The starting design was a helical minibinder of 94 residues, set against a bacterial Rieske Fe-S protein. Every structure and binding outcome described here was computed, not measured.

Target sequence: MGRRTALGTLLRGTCALAAACAGCGGTEPPPAPPSGEENPCGVTPGRPEEGWVEVPLSGHPTLLEPGGFSAVRLPEALLDVWVIHTAPGCYTAVWSICTHGACGVAYLPHEKLLECPCHGSRFGEDGQVLQGPATRPLAVFRAARVGGSLWIHRPR

Starting binder sequence: QEKKDIEEFDKYVDEAMDELMEELIEKGEITEEEAKDVEVLQDAIEKYGLKSKVKKLIKKIRKKIKKLKKKGYDLSDIYNKLMYLSQLQYFQNQ

This is the structural model for those sequences.
């Protein structure tokens, strides 16, 4: 009998268990997801002593929009990278010195590659060599935005 | 004045980098072509105990950069060399 209402007490279950979540969701802020899940790129900044460097985005406004890019050069932190906003909320930091010599690479946003002007080496946004004479990839550093700052991991 | 200061410092950096490279090539028994490869240089620096020499050079360059930066000089090329030297030590922290 569906009126055993043991099944019919389905009605109580909807509010008691789901309604705390669904029916009240409009008035309570949703629980904060774990840091890794809030970051669609899976990057969570660590501590500064672990080599995480804070870069205020106020100095790099082009990084606020996907497709934006900026040179980040912090000699005090021994950090010199092209930072690219590759997808909404996702960033990559690619070392800006060619692996074939002490020559700065340029980022070519339309081609989505980095090119060394000294000898014509080319690298992808993942640092992989696309065209020699360089044979080794550029280092790629983890980057994540927290509030008004981008945090870049430059291992010590 | 600016051109002279930058040229003198750039020459110092080049000579120091050349001396480091010669030592790496000699001790590492690597060819000049192989020495163009950052990973080969990183391995040689580790294997032959040259990390402190590279750190000393980086420190000297950074100290001079601070002085010249206060004067407003364009140090882009010297920064590239500094970051290249920093790259030579990077692999251990990957």
């Amino acid at each position: 009998m569906g009126r055993r209402t043991a099944l019919g007490t389905l009605l109580r279950g909807t509010c008691a268990l789901a309604a705390a979540c669904a029916g009240c969701g409009g008035t309570e802020p949703p629980p904060a997801p774990p840091s890794g899940e809030e970051n669609p790129c899976g990057v969570t900044p660590g501590r500064p002593e672990e080599g995480w460097v804070e870069v205020p985005l106020s100095g790099h406004p082009t990084l606020l929009e996907p497709g934006g890019f900026s040179a980040v050069r912090l000699p005090e932190a021994l950090l010199d990278v092209w930072v690219i906003h590759t997808a909404p909320g996702c960033y990559t930091a690619v070392w800006s010195i060619c692996t074939h010599g002490a020559c700065g690479v340029a980022y070519l946003p339309h081609e989505k590659l980095l090119e060394c002007p000294c000898h014509g080496s080319r690298f992808g946004e993942d640092g992989q060599v696309l065209q020699g004479p360089a044979t080794r990839p550029l280092a790629v550093f983890r980057a994540a935005r927290v509030g008004g700052s981008l945090w870049i991991h430059r291992p010590r | 004045q600016e051109k002279k200061d930058i040229e003198e410092f750039d020459k110092y950096v080049d000579e120091a980098m050349d001396e480091l490279m010669e030592e790496l090539i000699e001790k590492g028994e690597i060819t000049e072509e192989e020495a163009k490869d950052v990973e080969v240089l990183q391995d040689a620096i580790e294997k032959y105990g040259l990390k402190s020499k590279v750190k000393k050079l980086i420190k000297k360059i950074r100290k001079k950069i601070k002085k010249l930066k206060k004067k407003g000089y364009d140090l882009s090329d010297i920064y590239n060399k500094l970051m290249y030297l920093s790259q030579l030590q990077y692999f251990q922290n990957q």

The binder's fifth helix supplied most of the interface. Its Met83 lay among the target's Pro75, Leu78, Asp80, Trp95 and Ile97, a largely nonpolar patch, while Tyr79, Asn80, Leu82, Tyr84, Ser86 and Tyr90 of the same helix covered the surrounding surface. From helix 4, Arg62 reached the target's Glu76 and Leu78. Binder residues 37 to 39, at the start of helix 3, met the target loops bearing Thr99, Thr135 and Arg136.

Each variant was built on the best design so far, called the parent, and compared with it.

## Variant 1: D10Q and E39M

The binder's Asp10, in helix 1, had no lasting target contact, whereas its Glu39 lay against the target's Arg136 and formed a salt bridge with it. Carrying D10Q and E39M, the modelled complex appeared more stable than the parent, and both substitutions were kept.

Met39 still rested on Arg136, and the binder's Met83 gained contact with the target's Leu79. Exposed salt bridges often contribute little, so nonpolar packing along the arginine may have served better, although the effect of D10Q could not be separated.

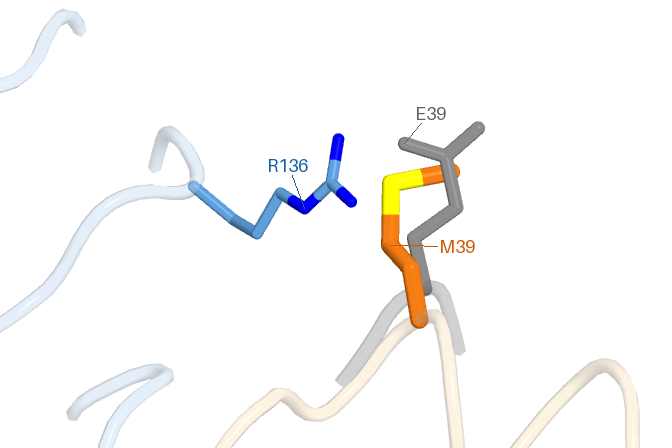
E39M beside the target's Arg136, with the old side chain in gray, the new one in orange and the target in blue. Throughout, dashed lines are the polar contacts of just the one model drawn; a bond that most other predictions lack is treated as absent in the text.

## Variant 2: M21L and S86A

Met21, in binder helix 1, made no steady contact with the target, while Ser86 touched the target's Leu78 and hydrogen-bonded to its Arg154. With M21L and S86A, the binder was predicted to hold the target more firmly, and this variant became the parent.

Ala86 gave up the hydrogen bond and nestled against the target's Leu78 and Trp95. The binder shifted, its Met83 backbone bonding to Trp95 and its Gln87 to the target backbone at Ile97 and Ala139. A small nonpolar side chain plausibly let helix 5 seat better, though M21L may have contributed.

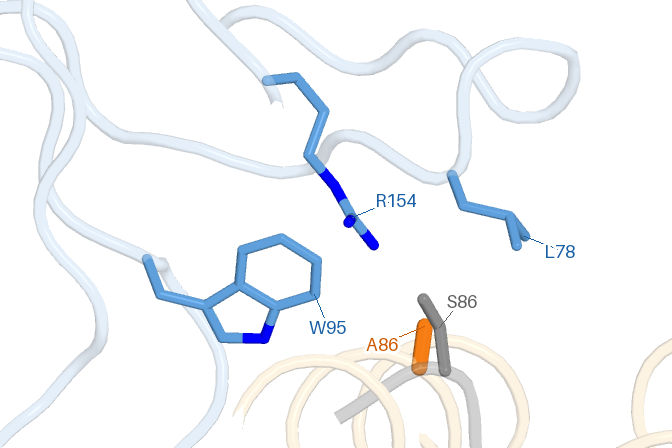
S86A with the target's Leu78, Trp95 and Arg154.

## Variant 3: D37Y and Q87N

The binder's loop residue Asp37 hydrogen-bonded to the target's Thr135. Its Gln87, besides bonding to the target backbone, lay against the target's Trp95 and Ala139. The predicted effect of D37Y and Q87N on binding was strongly unfavorable, and the parent stayed.

The variant could not be placed reliably on the target. Asparagine is one methylene shorter than glutamine and may have fallen short of the backbone, but the bulky Tyr37 could also have interfered.

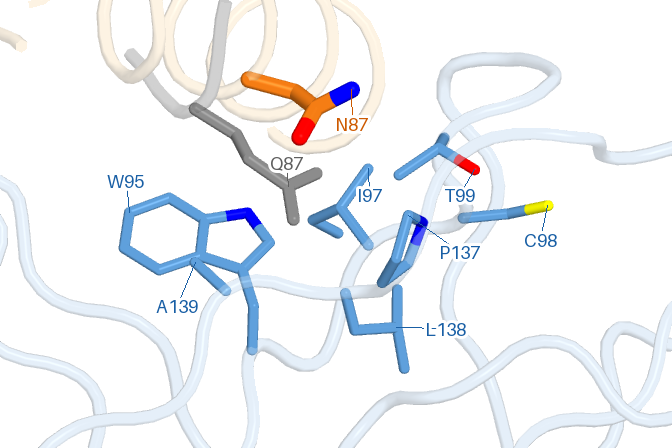
Q87N, with the variant laid onto the parent's pose, near the target's Trp95, Ile97 and Ala139.

## Variant 4: Q42M and Y79F

Gln42, in binder helix 3, only grazed the target's Arg136, and Tyr79 leaned on the target's Arg73 and Pro75. There was reason to expect that Q42M and Y79F made binding weaker, so neither was kept.

Phe79 retained the tyrosine's partners, but Met42 found no steady one. The binder moved, its Val38 and Met39 leaving Arg136 and its Arg62 leaving the target's Leu78. That loosening may account for the decline, though either substitution could have caused it.

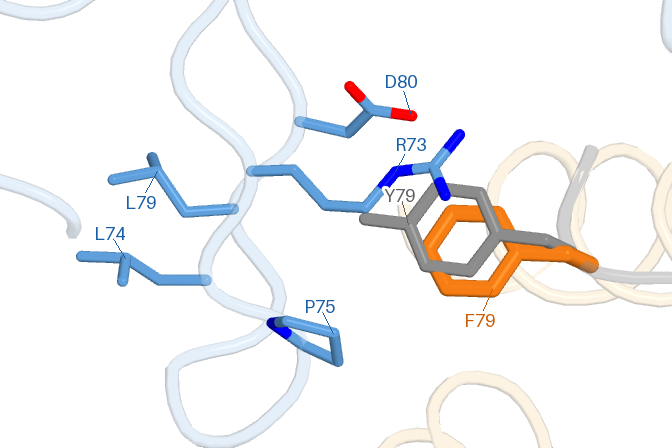
Y79F with the target's Arg73, Pro75 and Asp80.

## Variant 5: V38Q

The binder's Val38 sat against the target's Thr99 and Arg136, with a backbone-to-backbone hydrogen bond to Thr99. Carrying V38Q, the computed complex appeared far less stable than the parent.

Gln38 kept only the packing against Thr99. As the binder shifted, its Met83 and Gln87 also lost their hydrogen bonds. A longer, polar side chain probably fitted this spot poorly enough to disturb helix 5 as well.

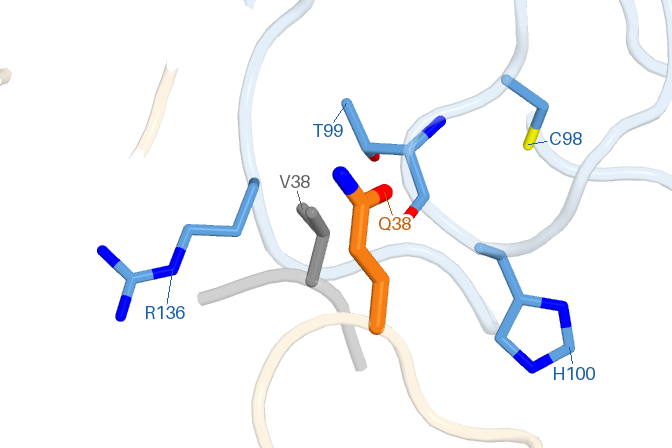
V38Q with the target's Thr99, His100 and Arg136.

## Variant 6: K36H and Q87W

Lys36, in binder helix 2, touched the target's His100, while Gln87 bridged the target backbone at Ile97 and Ala139. With K36H and Q87W, the binder was predicted to hold the target much less firmly.

No dependable bound arrangement emerged, so there were no new contacts to read. Tryptophan is much larger than glutamine and cannot reproduce its amide bonding, which made it a likely cause without clearing K36H.

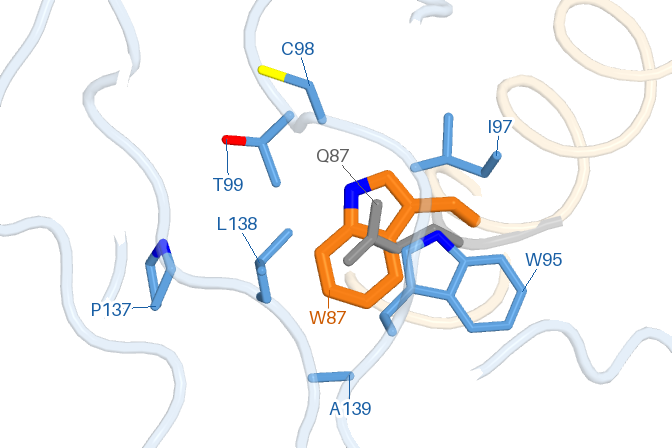
Q87W with the target's Trp95, Ile97 and Ala139.

## Variant 7: R62L

The binder's Arg62 lay along the target's Glu76 and Leu78 and hydrogen-bonded to the Glu76 backbone. R62L had essentially no effect on predicted binding, and the parent was retained.

In a shifted pose, Leu62 rested on the target's Pro75 instead. Either the arginine's contacts were worth little, or the new nonpolar contact made up for them.

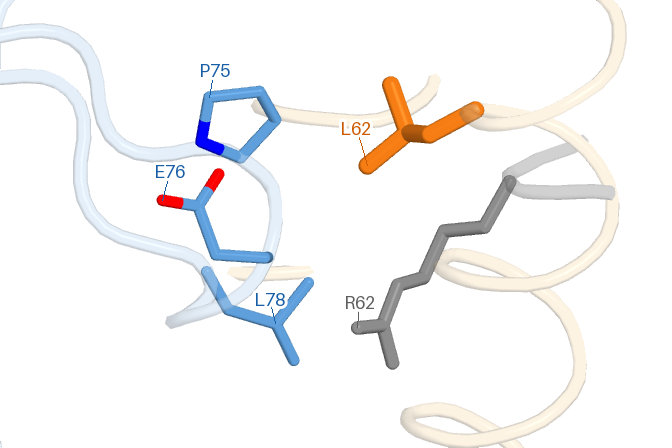
R62L with the target's Pro75, Glu76 and Leu78.

## Variant 8: D5E and M39D

The binder's Asp5, in helix 1, had no regular target partner, and its Met39 lay against the target's Arg136. There was reason to expect weaker binding from D5E and M39D.

Asp39 touched the target's His100 instead of pairing with Arg136. The repositioned binder reached that arginine through an Asp43 salt bridge, but lost other contacts, including the bond from its Met83 to the target's Trp95. Together with variant 1, this suggested that position 39 suited methionine better than an acid, although neither comparison isolated it.

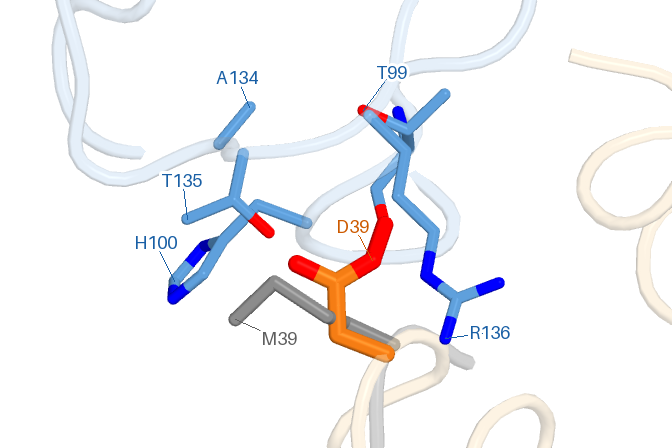
M39D, with the parent laid onto the variant's pose, near the target's His100 and Arg136.

## Variant 9: Q87F

Here the binder's Gln87, which touched the target's Trp95 and bonded to its backbone at Ile97 and Ala139, was changed alone. Carrying Q87F, the modelled complex appeared much less stable than the parent.

Phe87 met the target's Trp95 and Thr99, but its ring could not supply the hydrogen bonds. The binder shifted and its Met83 lost the bond to Trp95. Added nonpolar bulk seemed a poor exchange for a well-placed amide.

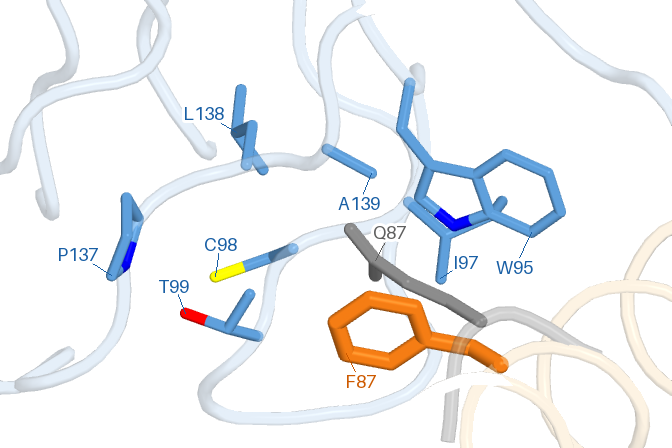
Q87F with the target's Trp95, Ile97, Thr99 and Ala139.

## Variant 10: D37S and V38Q

In the parent, Asp37 bonded to the target's Thr135, and Val38 engaged the target's Thr99 and Arg136. With D37S and V38Q, the binder held the target less firmly in the prediction.

Ser37 had no lasting contact, and Gln38 only packed against Thr99. The binder's Gln87 lost its bond to the target's Ile97 but found others, to Trp95 and the Cys98 backbone. The decline was milder than with V38Q alone, so serine may have let the loop accommodate part of the disturbance.

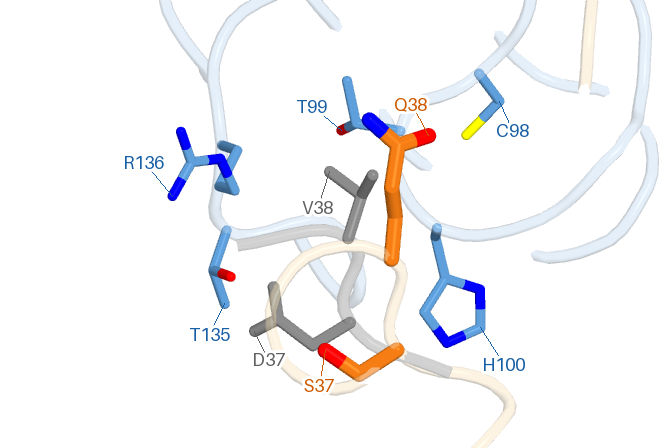
D37S and V38Q with the target's Thr99, Thr135 and Arg136.

## Variant 11: Q87Y

This substitution exchanged the binder's Gln87 amide, bonded to the target backbone at Ile97 and Ala139, for a ring bearing a hydroxyl. For predicted binding, Q87Y was strongly unfavorable.

Tyr87 lay against the target's Trp95 and Thr99 without making those bonds. The binder's Tyr90 and Phe91 gained packing, but its Ala86 contact and Met83 bond with Trp95 were lost. The hydroxyl apparently could not stand in for the amide from the end of a rigid ring.

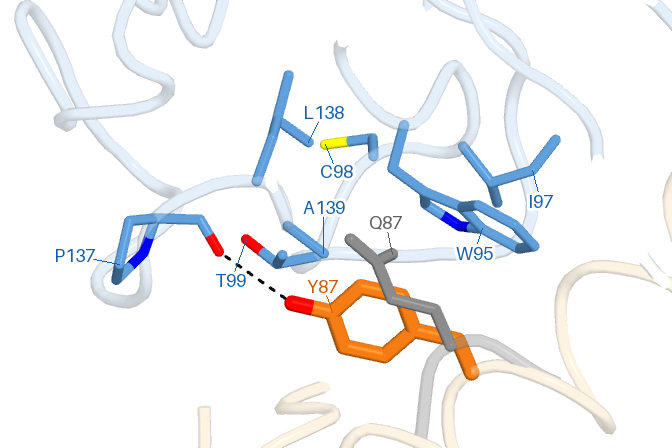
Q87Y with the target's Trp95, Ile97, Thr99 and Ala139.

## Variant 12: I58F and Y79E

Ile58, in binder helix 4, touched the target's Leu78, and Tyr79 covered the target's Arg73 and Pro75. There was reason to expect that I58F and Y79E weakened binding.

The pose changed, with Phe58 still on Leu78 but Glu79 only brushing Arg73, despite their opposite charges. Losing the ring's broad packing surface was a plausible cause, though the larger Phe58 may have shared responsibility.

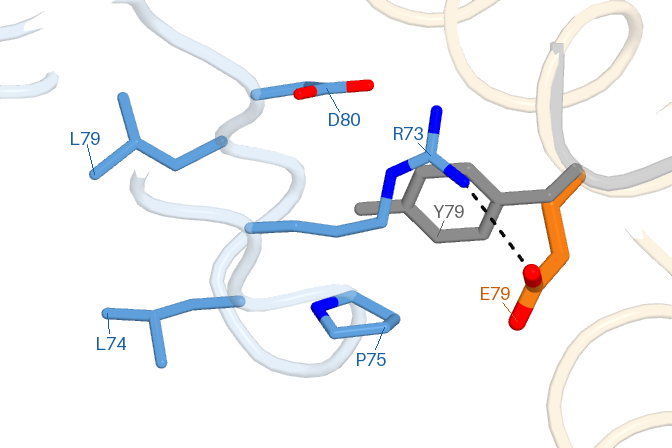
Y79E with the target's Arg73, Pro75 and Asp80.

## Variant 13: D37H

The binder's Asp37, hydrogen-bonded to the target's Thr135, was now replaced by itself. Carrying D37H, the computed complex appeared about as stable as the parent, which was retained.

His37 skimmed the target's His100 and Pro133. The binder shifted so that its Val38 and Met39 left the target's Arg136, while its Asp43 formed a salt bridge there. The Thr135 bond therefore seemed dispensable, perhaps because this new pairing compensated.

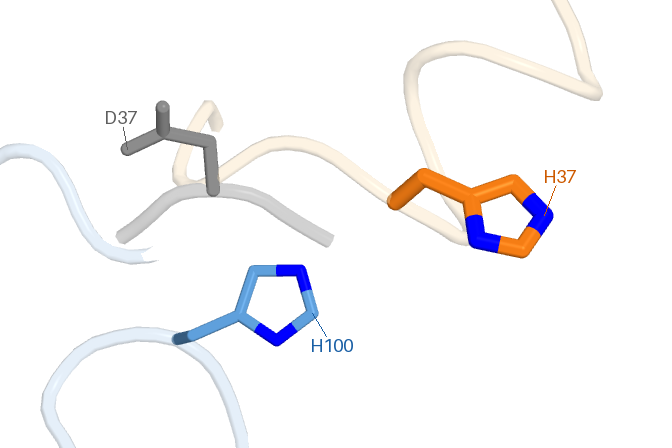
D37H, with the parent laid onto the variant's pose, beside the target's His100.

## Variant 14: Q87E

Glutamate matches the shape of the binder's Gln87, which bonded to the target's Ile97 and Ala139, but carries a negative charge. With Q87E, the binder was predicted to grip the target less firmly.

Glu87 touched and hydrogen-bonded to the target's Trp95, but the backbone bonds disappeared as the binder moved. A carboxylate cannot donate hydrogen bonds to backbone carbonyls, which probably explained the loss. Its similar size may be why it cost less than the aromatic rings.

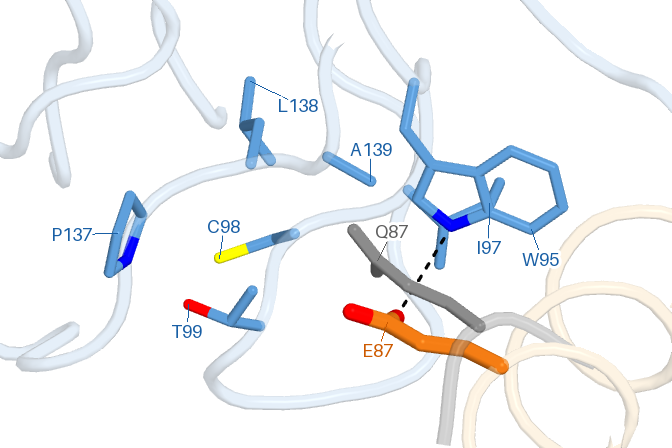
Q87E with the target's Trp95, Ile97 and Ala139.

## Variant 15: V38I

This substitution added a single carbon to the binder's Val38, which sat against the target's Thr99 and Arg136. The computed effect of V38I on binding was highly unfavorable.

Ile38 made no steady target contact, and the displaced binder lost packing through Met39, Arg62 and Met83. Since polar glutamine and nonpolar isoleucine both fared badly, the limit here was probably space.

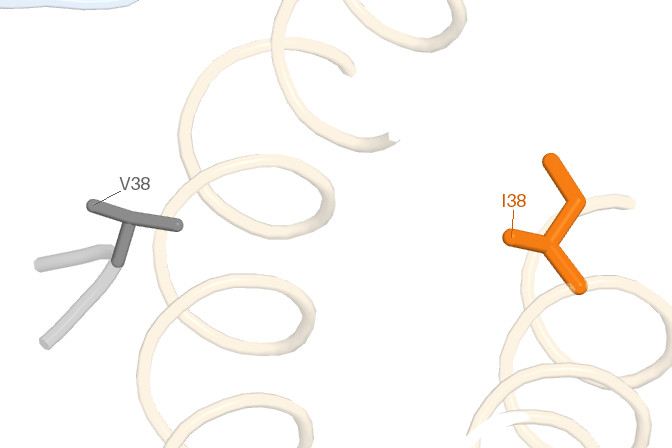
V38I, with the parent laid onto the variant's pose and no target residue near enough to draw.

## Variant 16: K81F and L82F

In binder helix 5, Lys81 touched the target's Ala102 and Leu82 touched the target's Leu78. There was reason to expect that K81F and L82F made binding far weaker.

Phe81 scarcely reached Ala102, and Phe82 had no lasting partner. The binder's Val38 and Met39 also left the target's Arg136, and its Ile58 left Leu78. One or both rings may have been too bulky for the helix to keep its seat.

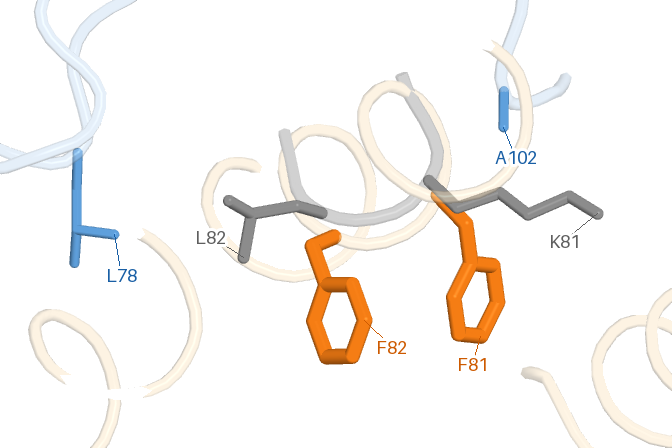
K81F and L82F with the target's Leu78 and Ala102.

## Variant 17: I65A

Ile65, in binder helix 4, had no persistent contact with the target. Carrying I65A, the modelled complex appeared more stable than the parent, and the substitution was kept.

Ala65 had no steady partner either, but the binder's Arg62, about a helical turn away, gained packing against the target's Pro75. The smaller side chain may have made room for this, though the contacts did not fully explain the gain.

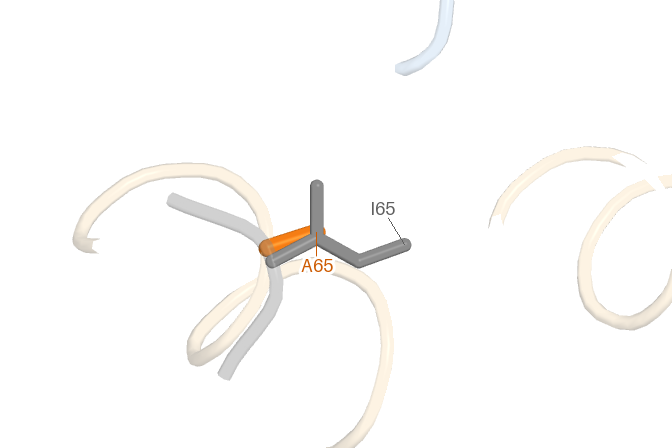
I65A, with no target residue close enough to show.

## The final design

The best design carried D10Q, M21L, E39M, I65A and S86A. It was predicted to bind far better than the starting design, through a confidently modelled interface.

Final binder sequence: QEKKDIEEFQKYVDEAMDELLEELIEKGEITEEEAKDVMVLQDAIEKYGLKSKVKKLIKKIRKKAKKLKKKGYDLSDIYNKLMYLAQLQYFQNQ

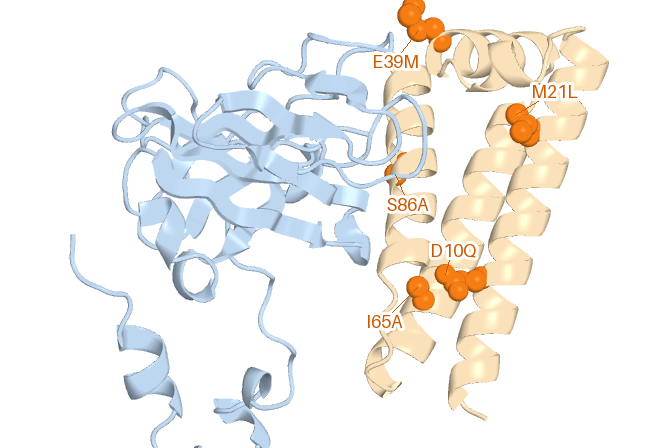
The whole final complex, with the target in pale blue, the binder in pale orange and the side chains that differ from the start as orange spheres.

The predictions favored a binder that laid helix 5 across the target's Leu78, Trp95 and Ile97. On that helix, they favored methionine at the heart of the patch at 83, a small alanine at 86 (tested only alongside M21L), and especially glutamine at 87, whose amide reached the target backbone. The binder's Asn80, Tyr84, Tyr90 and Phe91 extended this surface but, like Met83, were never varied. Its Tyr79 was best left in place, on the evidence of paired substitutions.

At the target's Thr99 and Arg136, the predictions favored a compact valine at binder position 38 and, less certainly, methionine over an acid at 39. Binder positions 37 and 62 tolerated histidine and leucine respectively, and alanine helped at 65 without steady target contact. The changes to avoid were a larger side chain at 38, a ring or an acid at 87, and paired phenylalanines at 81 and 82.